# Reshaping a nanobody against a Stenotrophomonas response regulator

The surface this nanobody covers belongs to a two-component system response regulator from Stenotrophomonas. It spans two helical stretches and their neighboring loops. One helix mixes acidic side chains with leucines and a valine, while the other offers leucine, asparagine and methionine beside loops carrying lysine and arginine.

Target sequence: MSTPIRVLLVEDQEDLRELLADVIQGAGAEVRTAETANAAMALLREGYRCDVLFSDIHMPGTLSGADLASYVQRTLPEATVILASGHPRFQLAPLPAGTLFLQKPFRLNQFMELIQPRA

Starting nanobody: QVQLVESGGGLVQPGGSLRLSCAASGSTLDNYLVGWYRQAPGEQRESVASMFRDVPIYYADSVKGRFTISRDNAKNTVALQMNSLKPEDTAVYYCHAERYSRGEYPDYWGQGTQVTVSS

Predicted structure:
């Protein structure tokens, strides 16, 4: 008996968020969305557990995707953490160790390979 | 199975305009992430613009404010209006469509149309 993976998807652009959520659900995973890192942090602090965090690094609000990544790695050490940005990796401050990075724009197959890689 | 055919490329002077069109057959593009890519000689193919349903979701920084992606569902076409063209826009432009369905990532490319901006 396999349980679906649970993905916390954090993306402030509504249409991209809906597209990616549809893709995750279509792959048989469960998805929970948030528009900001602050909203996502609230879900996590209330006890939501995810197998995968996918988040933009920079969003409106007081928290960043890097803040989410650090929290998830400390509290959910088995979770996969993926951070996304329109900027190339070398232009960003160092990301928390062990995070995966995806530069925008990305193809849907690139996205899903990080979310649900094949063993 | 989707086939994509681009048209509208050509030779134009700097500052001119072109409108590229991509006609799809074999399926409607309603649920596809559609977009335009370009490739100049000796360079990697890069994303220019993309849209999902009726909303543009990405433009490359180099084309923002000059290029507009649009679609016509009745004609099953995707268009790229290119204004204020510059020599650095010279490339082969490709139409692309992708979706996720039942664990597969079908994506389709057109054959490309040449755009040359030269004085």
């Amino acid at each position: 008996m396999s349980t679906p993976i649970r993905v916390l998807l954090v993306e402030d652009q509504e249409d991209l968020r809906e597209l990616l959520a549809d893709v995750i659900q279509g792959a048989g995973a469960e998805v929970r969305t948030a528009e900001t890192a602050n909203a996502a942090m609230a879900l996590l602090r209330e006890g939501y557990r995810c197998d995968v965090l996918f988040s933009d690094i920079h969003m409106p609000g007081t928290l960043s995707g890097a803040d989410l990544a650090s929290y998830v790695q400390r509290t959910l050490p088995e979770a996969t953490v993926i951070l996304a940005s329109g900027h190339p990796r070398f232009q960003l401050a160092p990301l928390p160790a062990g995070t995966l990075f995806l530069q925008k724009p990305f193809r849907l197959n690139q996205f899903m390979e990080l979310i649900q890689p094949r063993a | 199975q989707v086939q994509l055919v681009e048209s509208g490329g050509g030779l134009v002077q700097p500052g001119g305009s072109l409108r590229l069109s991509c006609a799809a057959s074999g399926s409607t593009l309603d649920n596809y992430l559609v977009g335009w890519y370009r490739q100049a000689p000796g360079e990697q193919r890069e994303s220019v613009a993309s849209m999902f349903r009726d909303v543009p979701i990405y433009y490359a920084d180099s084309v923002k404010g000059r290029f507009t992606i649009s679609r016509d569902n009745a004609k099953n076409t995707v268009a790229l209006q290119m204004n204020s063209l510059k020599p650095e826009d010279t490339a082969v432009y490709y139409c692309h469509a992708e979706r996720y369905s039942r664990g597969e990532y079908p994506d389709y490319w057109g054959q490309g149309t040449q755009v040359t901006v030269s004085s």

All structures and binding effects here are computed rather than measured, and they may be mistaken. Numbering runs sequentially along each chain, without an antibody scheme. Every replacement is made in the binder and judged against the parent sequence, the best design at that point.

## Trial 1: Tyr100Leu

Tyr100, in the binder's CDR3 loop, rests against target Val23, Gly26 and Ala27. Does Tyr100Leu make the binder stick better?

Prediction: No, it makes binding far worse. The variant has no reliable docked position, so the reason is an inference: leucine may be too small to stand in for the ring.

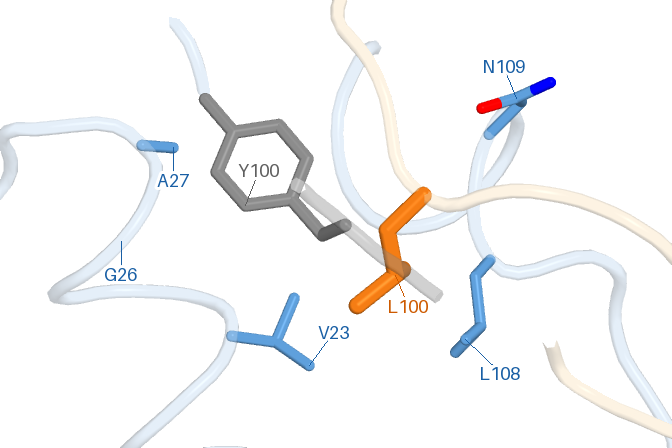
Tyr100Leu near target Val23, Gly26 and Ala27, with the old side chain gray, the new one orange and target residues blue. Dashes in these pictures mark polar contacts in a single prediction; the text counts only contacts that most of the models share.

## Trial 2: Leu33Phe

Leu33, in CDR1, touches target Leu19 and Leu108. Would Leu33Phe be an upgrade?

Prediction: No, a large downgrade, with no convincing complex. Phenylalanine is also hydrophobic, but its rigid ring probably crowds the space by these leucines.

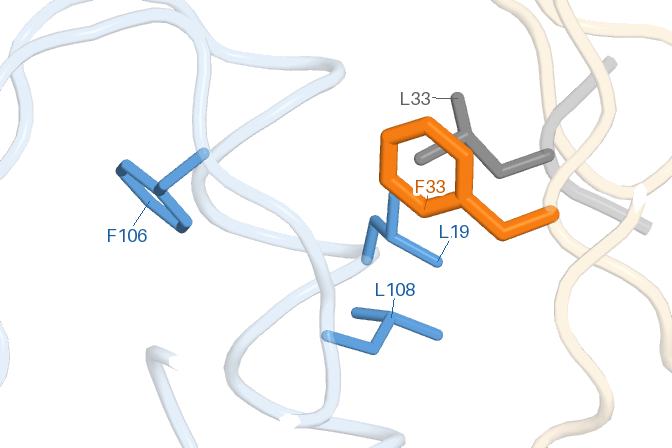
Leu33Phe near target Leu19, Phe106 and Leu108.

## Trial 3: Tyr105Arg

Tyr105, in CDR3, lies against target Leu108, Asn109 and Met112. What happens with Tyr105Arg?

Prediction: Binding decreases sharply. The binder's placement becomes uncertain, perhaps because a charge suits this largely nonpolar patch poorly.

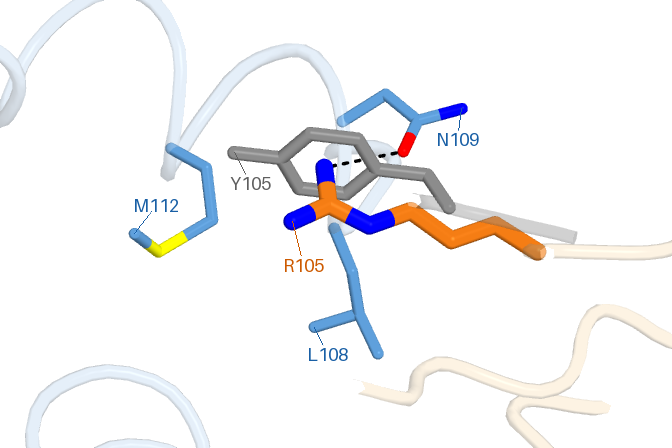
Tyr105Arg near target Leu108, Asn109 and Met112.

## Trial 4: Arg53Gly + Tyr100Phe

Arg53, in CDR2, forms a salt bridge with target Asp22, and binder Tyr100 covers the patch around target Val23. Would Arg53Gly + Tyr100Phe improve on the parent sequence?

Prediction: No, a major setback, without a dependable pose. Losing the salt bridge, the tyrosine hydroxyl or both could be responsible.

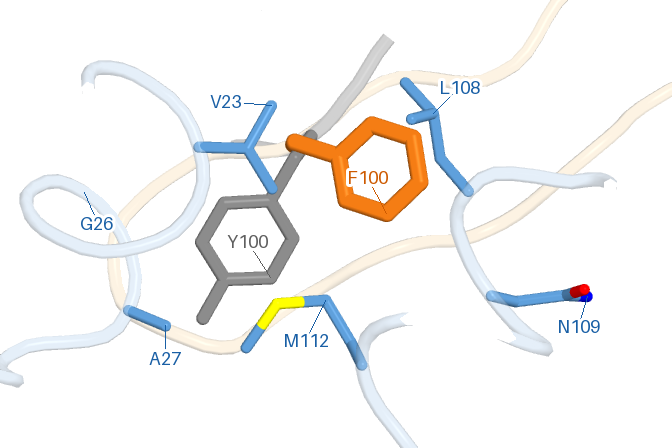
Tyr100Phe near target Val23, Gly26 and Ala27.

## Trial 5: Asp107Gln

Binder Asp107, in CDR3, makes a salt bridge with target Arg107. Does Asp107Gln tighten the grip?

Prediction: No, it makes binding much worse. No clear arrangement emerges, plausibly because neutral glutamine cannot preserve the charge pair.

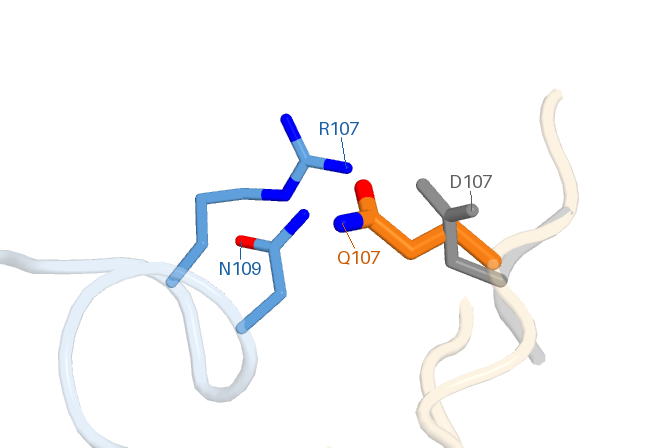
Asp107Gln, overlaid on the parent's pose, near target Arg107 and Asn109.

## Trial 6: Tyr100Phe + Tyr105Arg

These binder tyrosines meet the target around Val23 and Leu108, respectively. Suppose someone swaps in Tyr100Phe + Tyr105Arg: is that an upgrade?

Prediction: No, a steep downgrade, with no trustworthy contacts to inspect. Tyr105Arg does similar harm alone, so the phenylalanine's share is unknown.

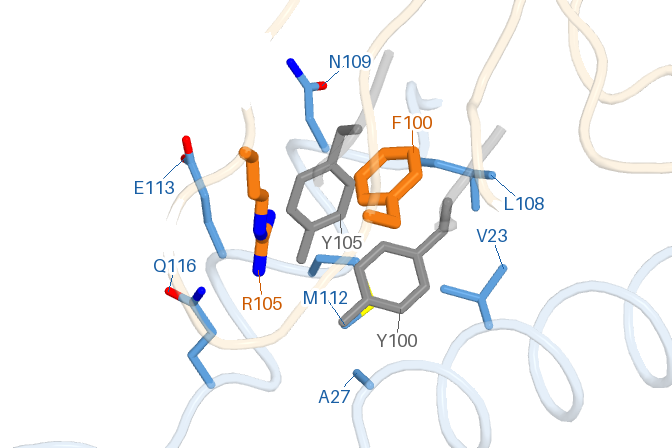
Tyr100Phe + Tyr105Arg near target Val23, Leu108 and Met112.

## Trial 7: Ile57His

Ile57, in CDR2, hydrogen-bonds through its backbone to target Gln13. What does Ile57His do to binding?

Prediction: Binding falls steeply, and the docking is unresolved. Histidine has the same backbone, so its polar ring is the likelier problem.

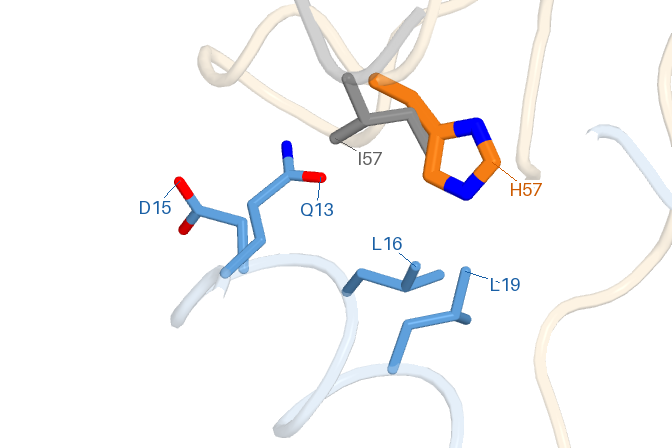
Ile57His, overlaid on the parent's pose, near target Gln13, Asp15 and Leu16.

## Trial 8: Arg53Gly + Tyr58Gly + Tyr105Lys

Binder Arg53 pairs with target Asp22, Tyr58 in CDR2 leans on target Pro105, and Tyr105 covers target Leu108. Would Arg53Gly + Tyr58Gly + Tyr105Lys be a step forward?

Prediction: No, a setback, with no settled binding mode. The glycines delete contacting side chains and lysine adds a charge, but their effects cannot be separated.

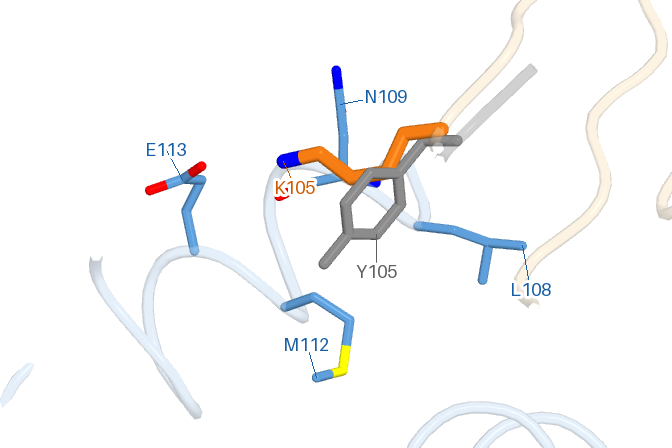
Tyr105Lys, overlaid on the parent's pose, near target Leu108, Asn109 and Met112.

## Trial 9: Tyr58Asp + Glu98Lys + Tyr100Arg

Glu98, in CDR3, hydrogen-bonds to the backbone of target Leu108, while binder Tyr58 and Tyr100 meet target Pro105 and Val23. Does Tyr58Asp + Glu98Lys + Tyr100Arg help the binder stick?

Prediction: No, binding gets far worse, and no credible complex forms. Two rings give way to charges, and the lysine may repel target Arg107.

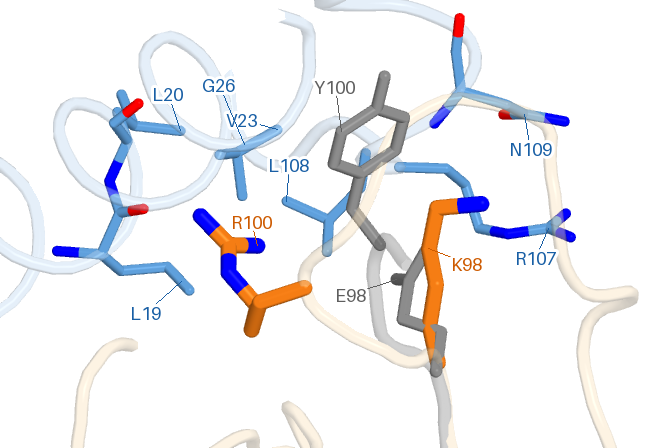
Glu98Lys + Tyr100Arg, overlaid on the parent's pose, near target Val23, Arg107 and Leu108.

## Trial 10: Tyr105Thr

Binder Tyr105 contacts target Leu108, Asn109 and Met112. Would Tyr105Thr be an upgrade?

Prediction: No, more of a wash, so the starting design remains the parent sequence. Threonine still reaches target Leu108 and Asn109, and binder Tyr100 picks up target Met112. The ring seems dispensable when a small, neutral residue takes its place.

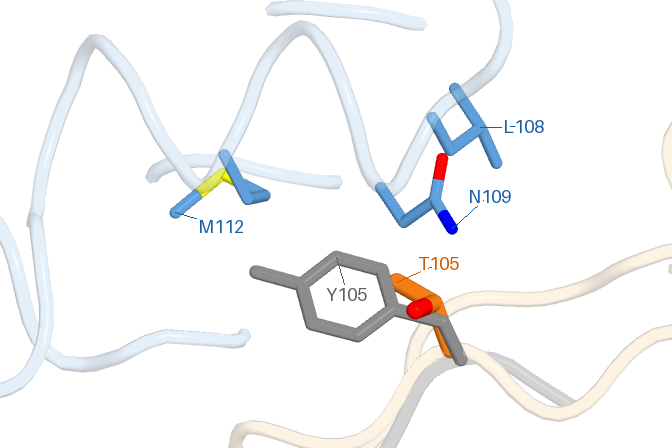
Tyr105Thr near target Leu108, Asn109 and Met112.

## Trial 11: Phe52Tyr

Phe52, in CDR2, sits against target Leu19. What happens to binding with Phe52Tyr?

Prediction: Binding increases, and this becomes the parent sequence. The ring keeps its contact, while binder Ser47 now meets target Pro105 and binder Ile57 meets target Asp15. The added hydroxyl has no evident partner, so the gain may reflect a small shift in seating.

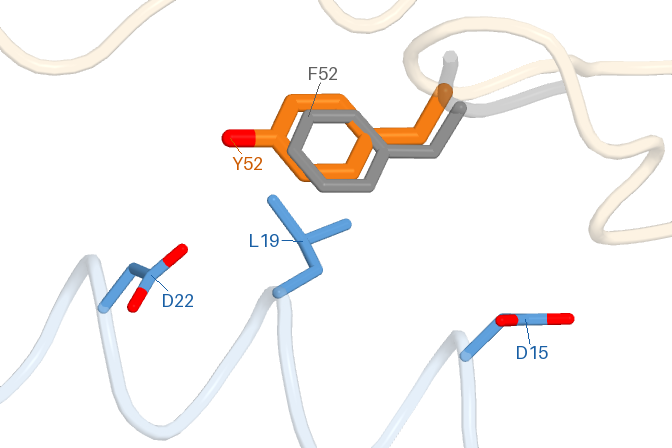
Phe52Tyr near target Asp15, Leu19 and Asp22.

## Trial 12: Arg53Lys + Asp107Asn

Binder Arg53 now only grazes target Asp22, while binder Asp107 still pairs with target Arg107. Would Arg53Lys + Asp107Asn improve the design?

Prediction: No, a severe setback that leaves the pose in doubt. Neutralizing Asp107 is a likely cause, echoing Asp107Gln, though the lysine may contribute.

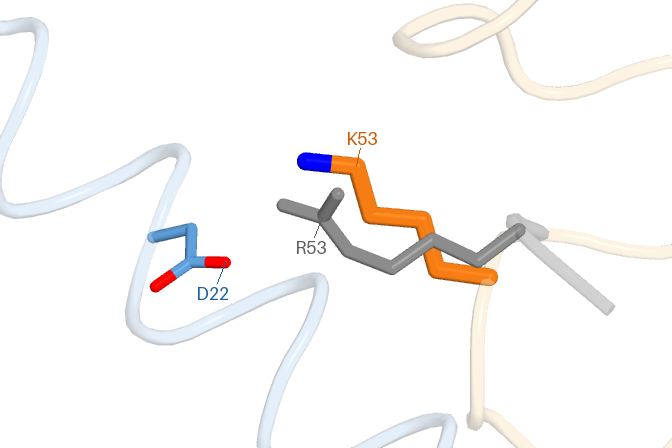
Arg53Lys, overlaid on the parent's pose, near target Asp22.

## Trial 13: Ile57Leu

Binder Ile57 touches target Asp15 and Leu16, with its backbone bonded to Gln13. Does Ile57Leu make the binder stick better?

Prediction: Yes, it improves binding and is carried forward. Leucine keeps the packing, although the Gln13 bond and binder Ser47's contact disappear. Elsewhere, target Arg107 gains a salt bridge from binder Glu98 and a contact from His96. The different branching may let the whole interface settle better.

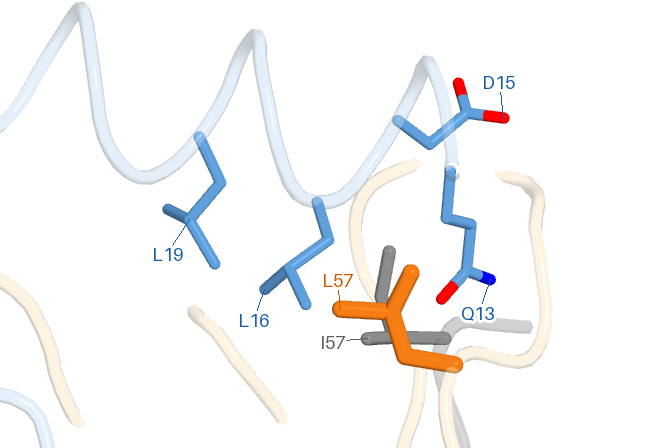
Ile57Leu near target Gln13, Asp15 and Leu16.

## Trial 14: Tyr58Asn

Binder Tyr58 rests on target Pro105. Is Tyr58Asn an upgrade?

Prediction: No, a large downgrade. Asparagine touches target Lys104 and Pro105, and binder Ser47 and Ser50 also reach that proline. However, binder Glu98 loses its salt bridge and Tyr100 leaves target Ala27. A shorter side chain may tilt the binder at CDR3's expense.

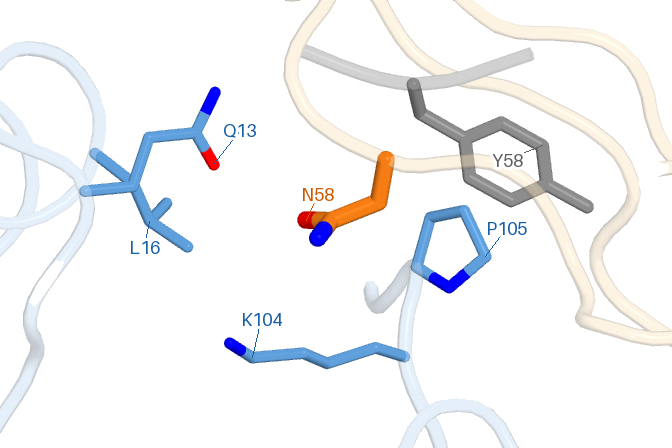
Tyr58Asn near target Lys104 and Pro105.

## Trial 15: Tyr58Thr

What happens if Tyr58Thr replaces the same ring over target Pro105?

Prediction: Binding drops sharply. Threonine also reaches target Lys104 and Pro105, and binder Asp61 bonds to target His87. Yet the Glu98 salt bridge breaks again, and binder Leu33 leaves target Leu19. The new contacts apparently cannot replace an aromatic ring against proline.

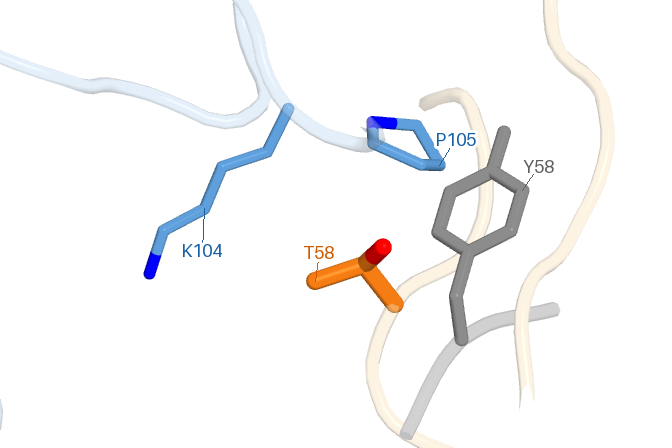
Tyr58Thr near target Lys104 and Pro105.

## Trial 16: Val55Ser + Gly103Pro

Val55, in CDR2, touches target Asp15, while Gly103, in CDR3, has no lasting contact. Would Val55Ser + Gly103Pro improve on the parent sequence?

Prediction: Yes, an improvement, and both replacements stay. Serine hydrogen-bonds to target Asp15, and proline just brushes target Arg118. Binder Tyr52 gains a hydrogen bond to target Asp22, though CDR3 gives up contacts with target Gly26 and Leu108. A hydroxyl probably suits the acid better than valine does, but proline could also help by stiffening its loop.

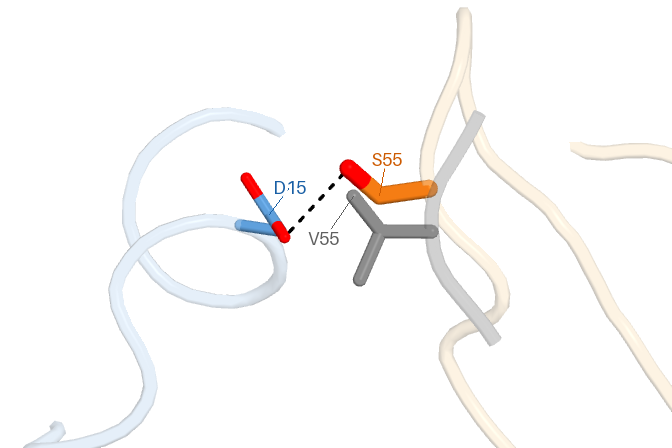
Val55Ser near target Asp15.

## Trial 17: Asp54Arg

Asp54, in CDR2, has no consistent partner on the target. Does Asp54Arg strengthen binding?

Prediction: Yes, it improves binding and joins the parent sequence. Arginine forms salt bridges with target Glu14 and Asp15. The backbone of binder residues 54 to 56 gains hydrogen bonds to target Asp15 and Gln13, and binder Tyr52 reaches target Glu18. Reversing the charge likely turns repulsion from this acidic helix into attraction.

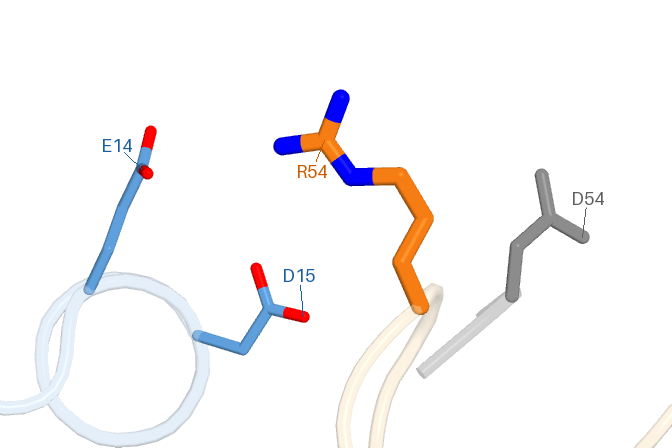
Asp54Arg near target Glu14 and Asp15.

## Trial 18: Tyr100Phe

Binder Tyr100 now lies against target Val23, Leu108, Asn109 and Met112. Would Tyr100Phe alone be an upgrade?

Prediction: No, a heavy downgrade. The ring trades target Leu108 and Asn109 for Gly26 and Ala27, and binder Arg54 loses its salt bridge to target Glu14 and backbone bond to Asp15. Removing the hydroxyl seems to disturb the fit as far away as CDR2.

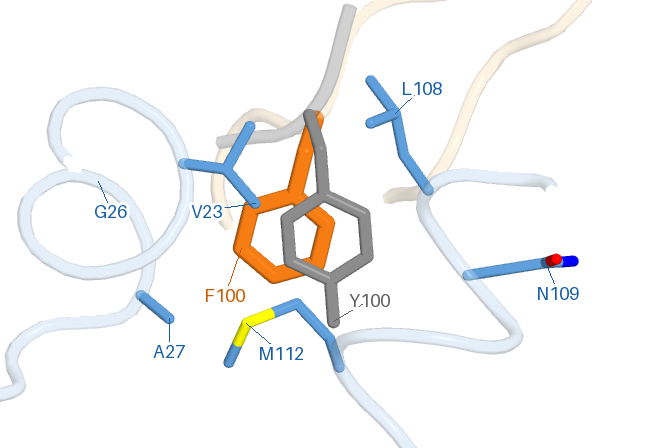
Tyr100Phe near target Val23, Gly26, Ala27 and Met112.

## Trial 19: Tyr100His + Arg102Gly + Pro103Arg

In CDR3, Tyr100 spans both target helices, Arg102 engages target Gly26, Ala27, Gln116 and Arg118, and Pro103 has no stable contact. What happens with Tyr100His + Arg102Gly + Pro103Arg?

Prediction: Binding increases, and all three are kept. Histidine hydrogen-bonds to the backbone of target Asp22 and touches Val23. Glycine only skims the surface, while binder Arg103 takes over target Ala27, Gln116 and Arg118, still close to that like charge. Binder Tyr105 gains target Met112, but Tyr52 loses target Glu18 and Asp22. The polar ring and relocated arginine may both help, though no single replacement can be credited.

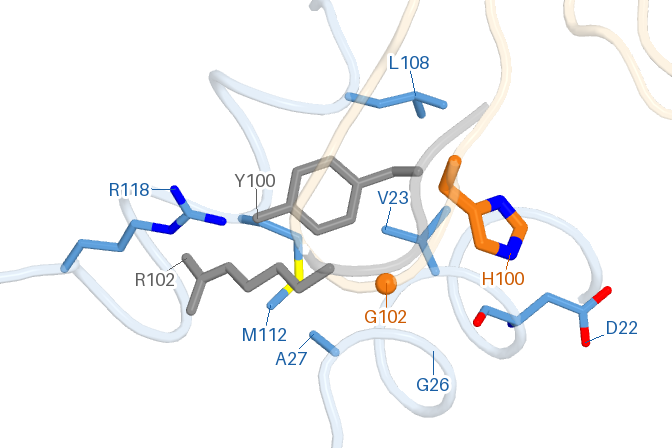
Tyr100His + Arg102Gly near target Asp22, Val23, Gly26 and Arg118.

## The resulting design

The best design carries Phe52Tyr + Asp54Arg + Val55Ser + Ile57Leu + Tyr100His + Arg102Gly + Gly103Arg. It is predicted to bind far better than the start, with a confidently modelled interface.

Final sequence: QVQLVESGGGLVQPGGSLRLSCAASGSTLDNYLVGWYRQAPGEQRESVASMYRRSPLYYADSVKGRFTISRDNAKNTVALQMNSLKPEDTAVYYCHAERHSGREYPDYWGQGTQVTVSS

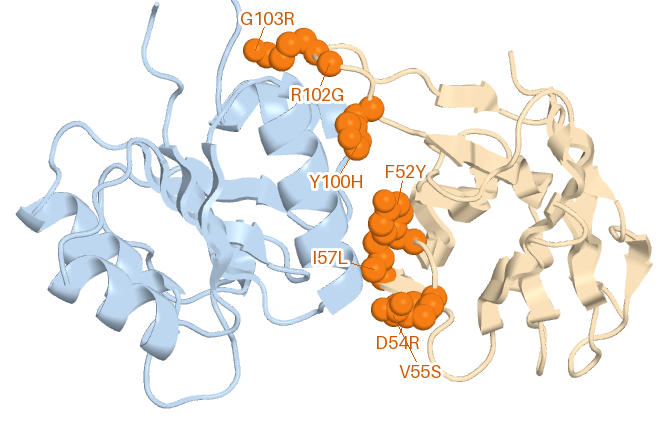
The final complex, with the target pale blue, the binder pale orange and side chains that differ from the start as orange spheres.

## What this target wants

Along the target's acidic helix, the predictions favor positive charges and hydrogen-bond donors: binder Arg54 facing target Glu14 and Asp15, Arg53 facing Glu18 and Asp22, and Ser55 facing Asp15. Target Arg107 calls for the opposite charge, supplied by binder Glu98 and Asp107.

The modelled packing is sensitive to shape, favoring leucine at binder positions 33 and 57 and tyrosine at 52 and 58. Position 100 appears to prefer a ring that can hydrogen-bond, either tyrosine or histidine accompanied by Gly102 and Arg103. Position 105 accepts tyrosine or threonine.

The predictions argue against phenylalanine at 33, histidine at 57, small side chains at 58, leucine or phenylalanine at 100, a positive charge at 105 and a neutral amide at 107.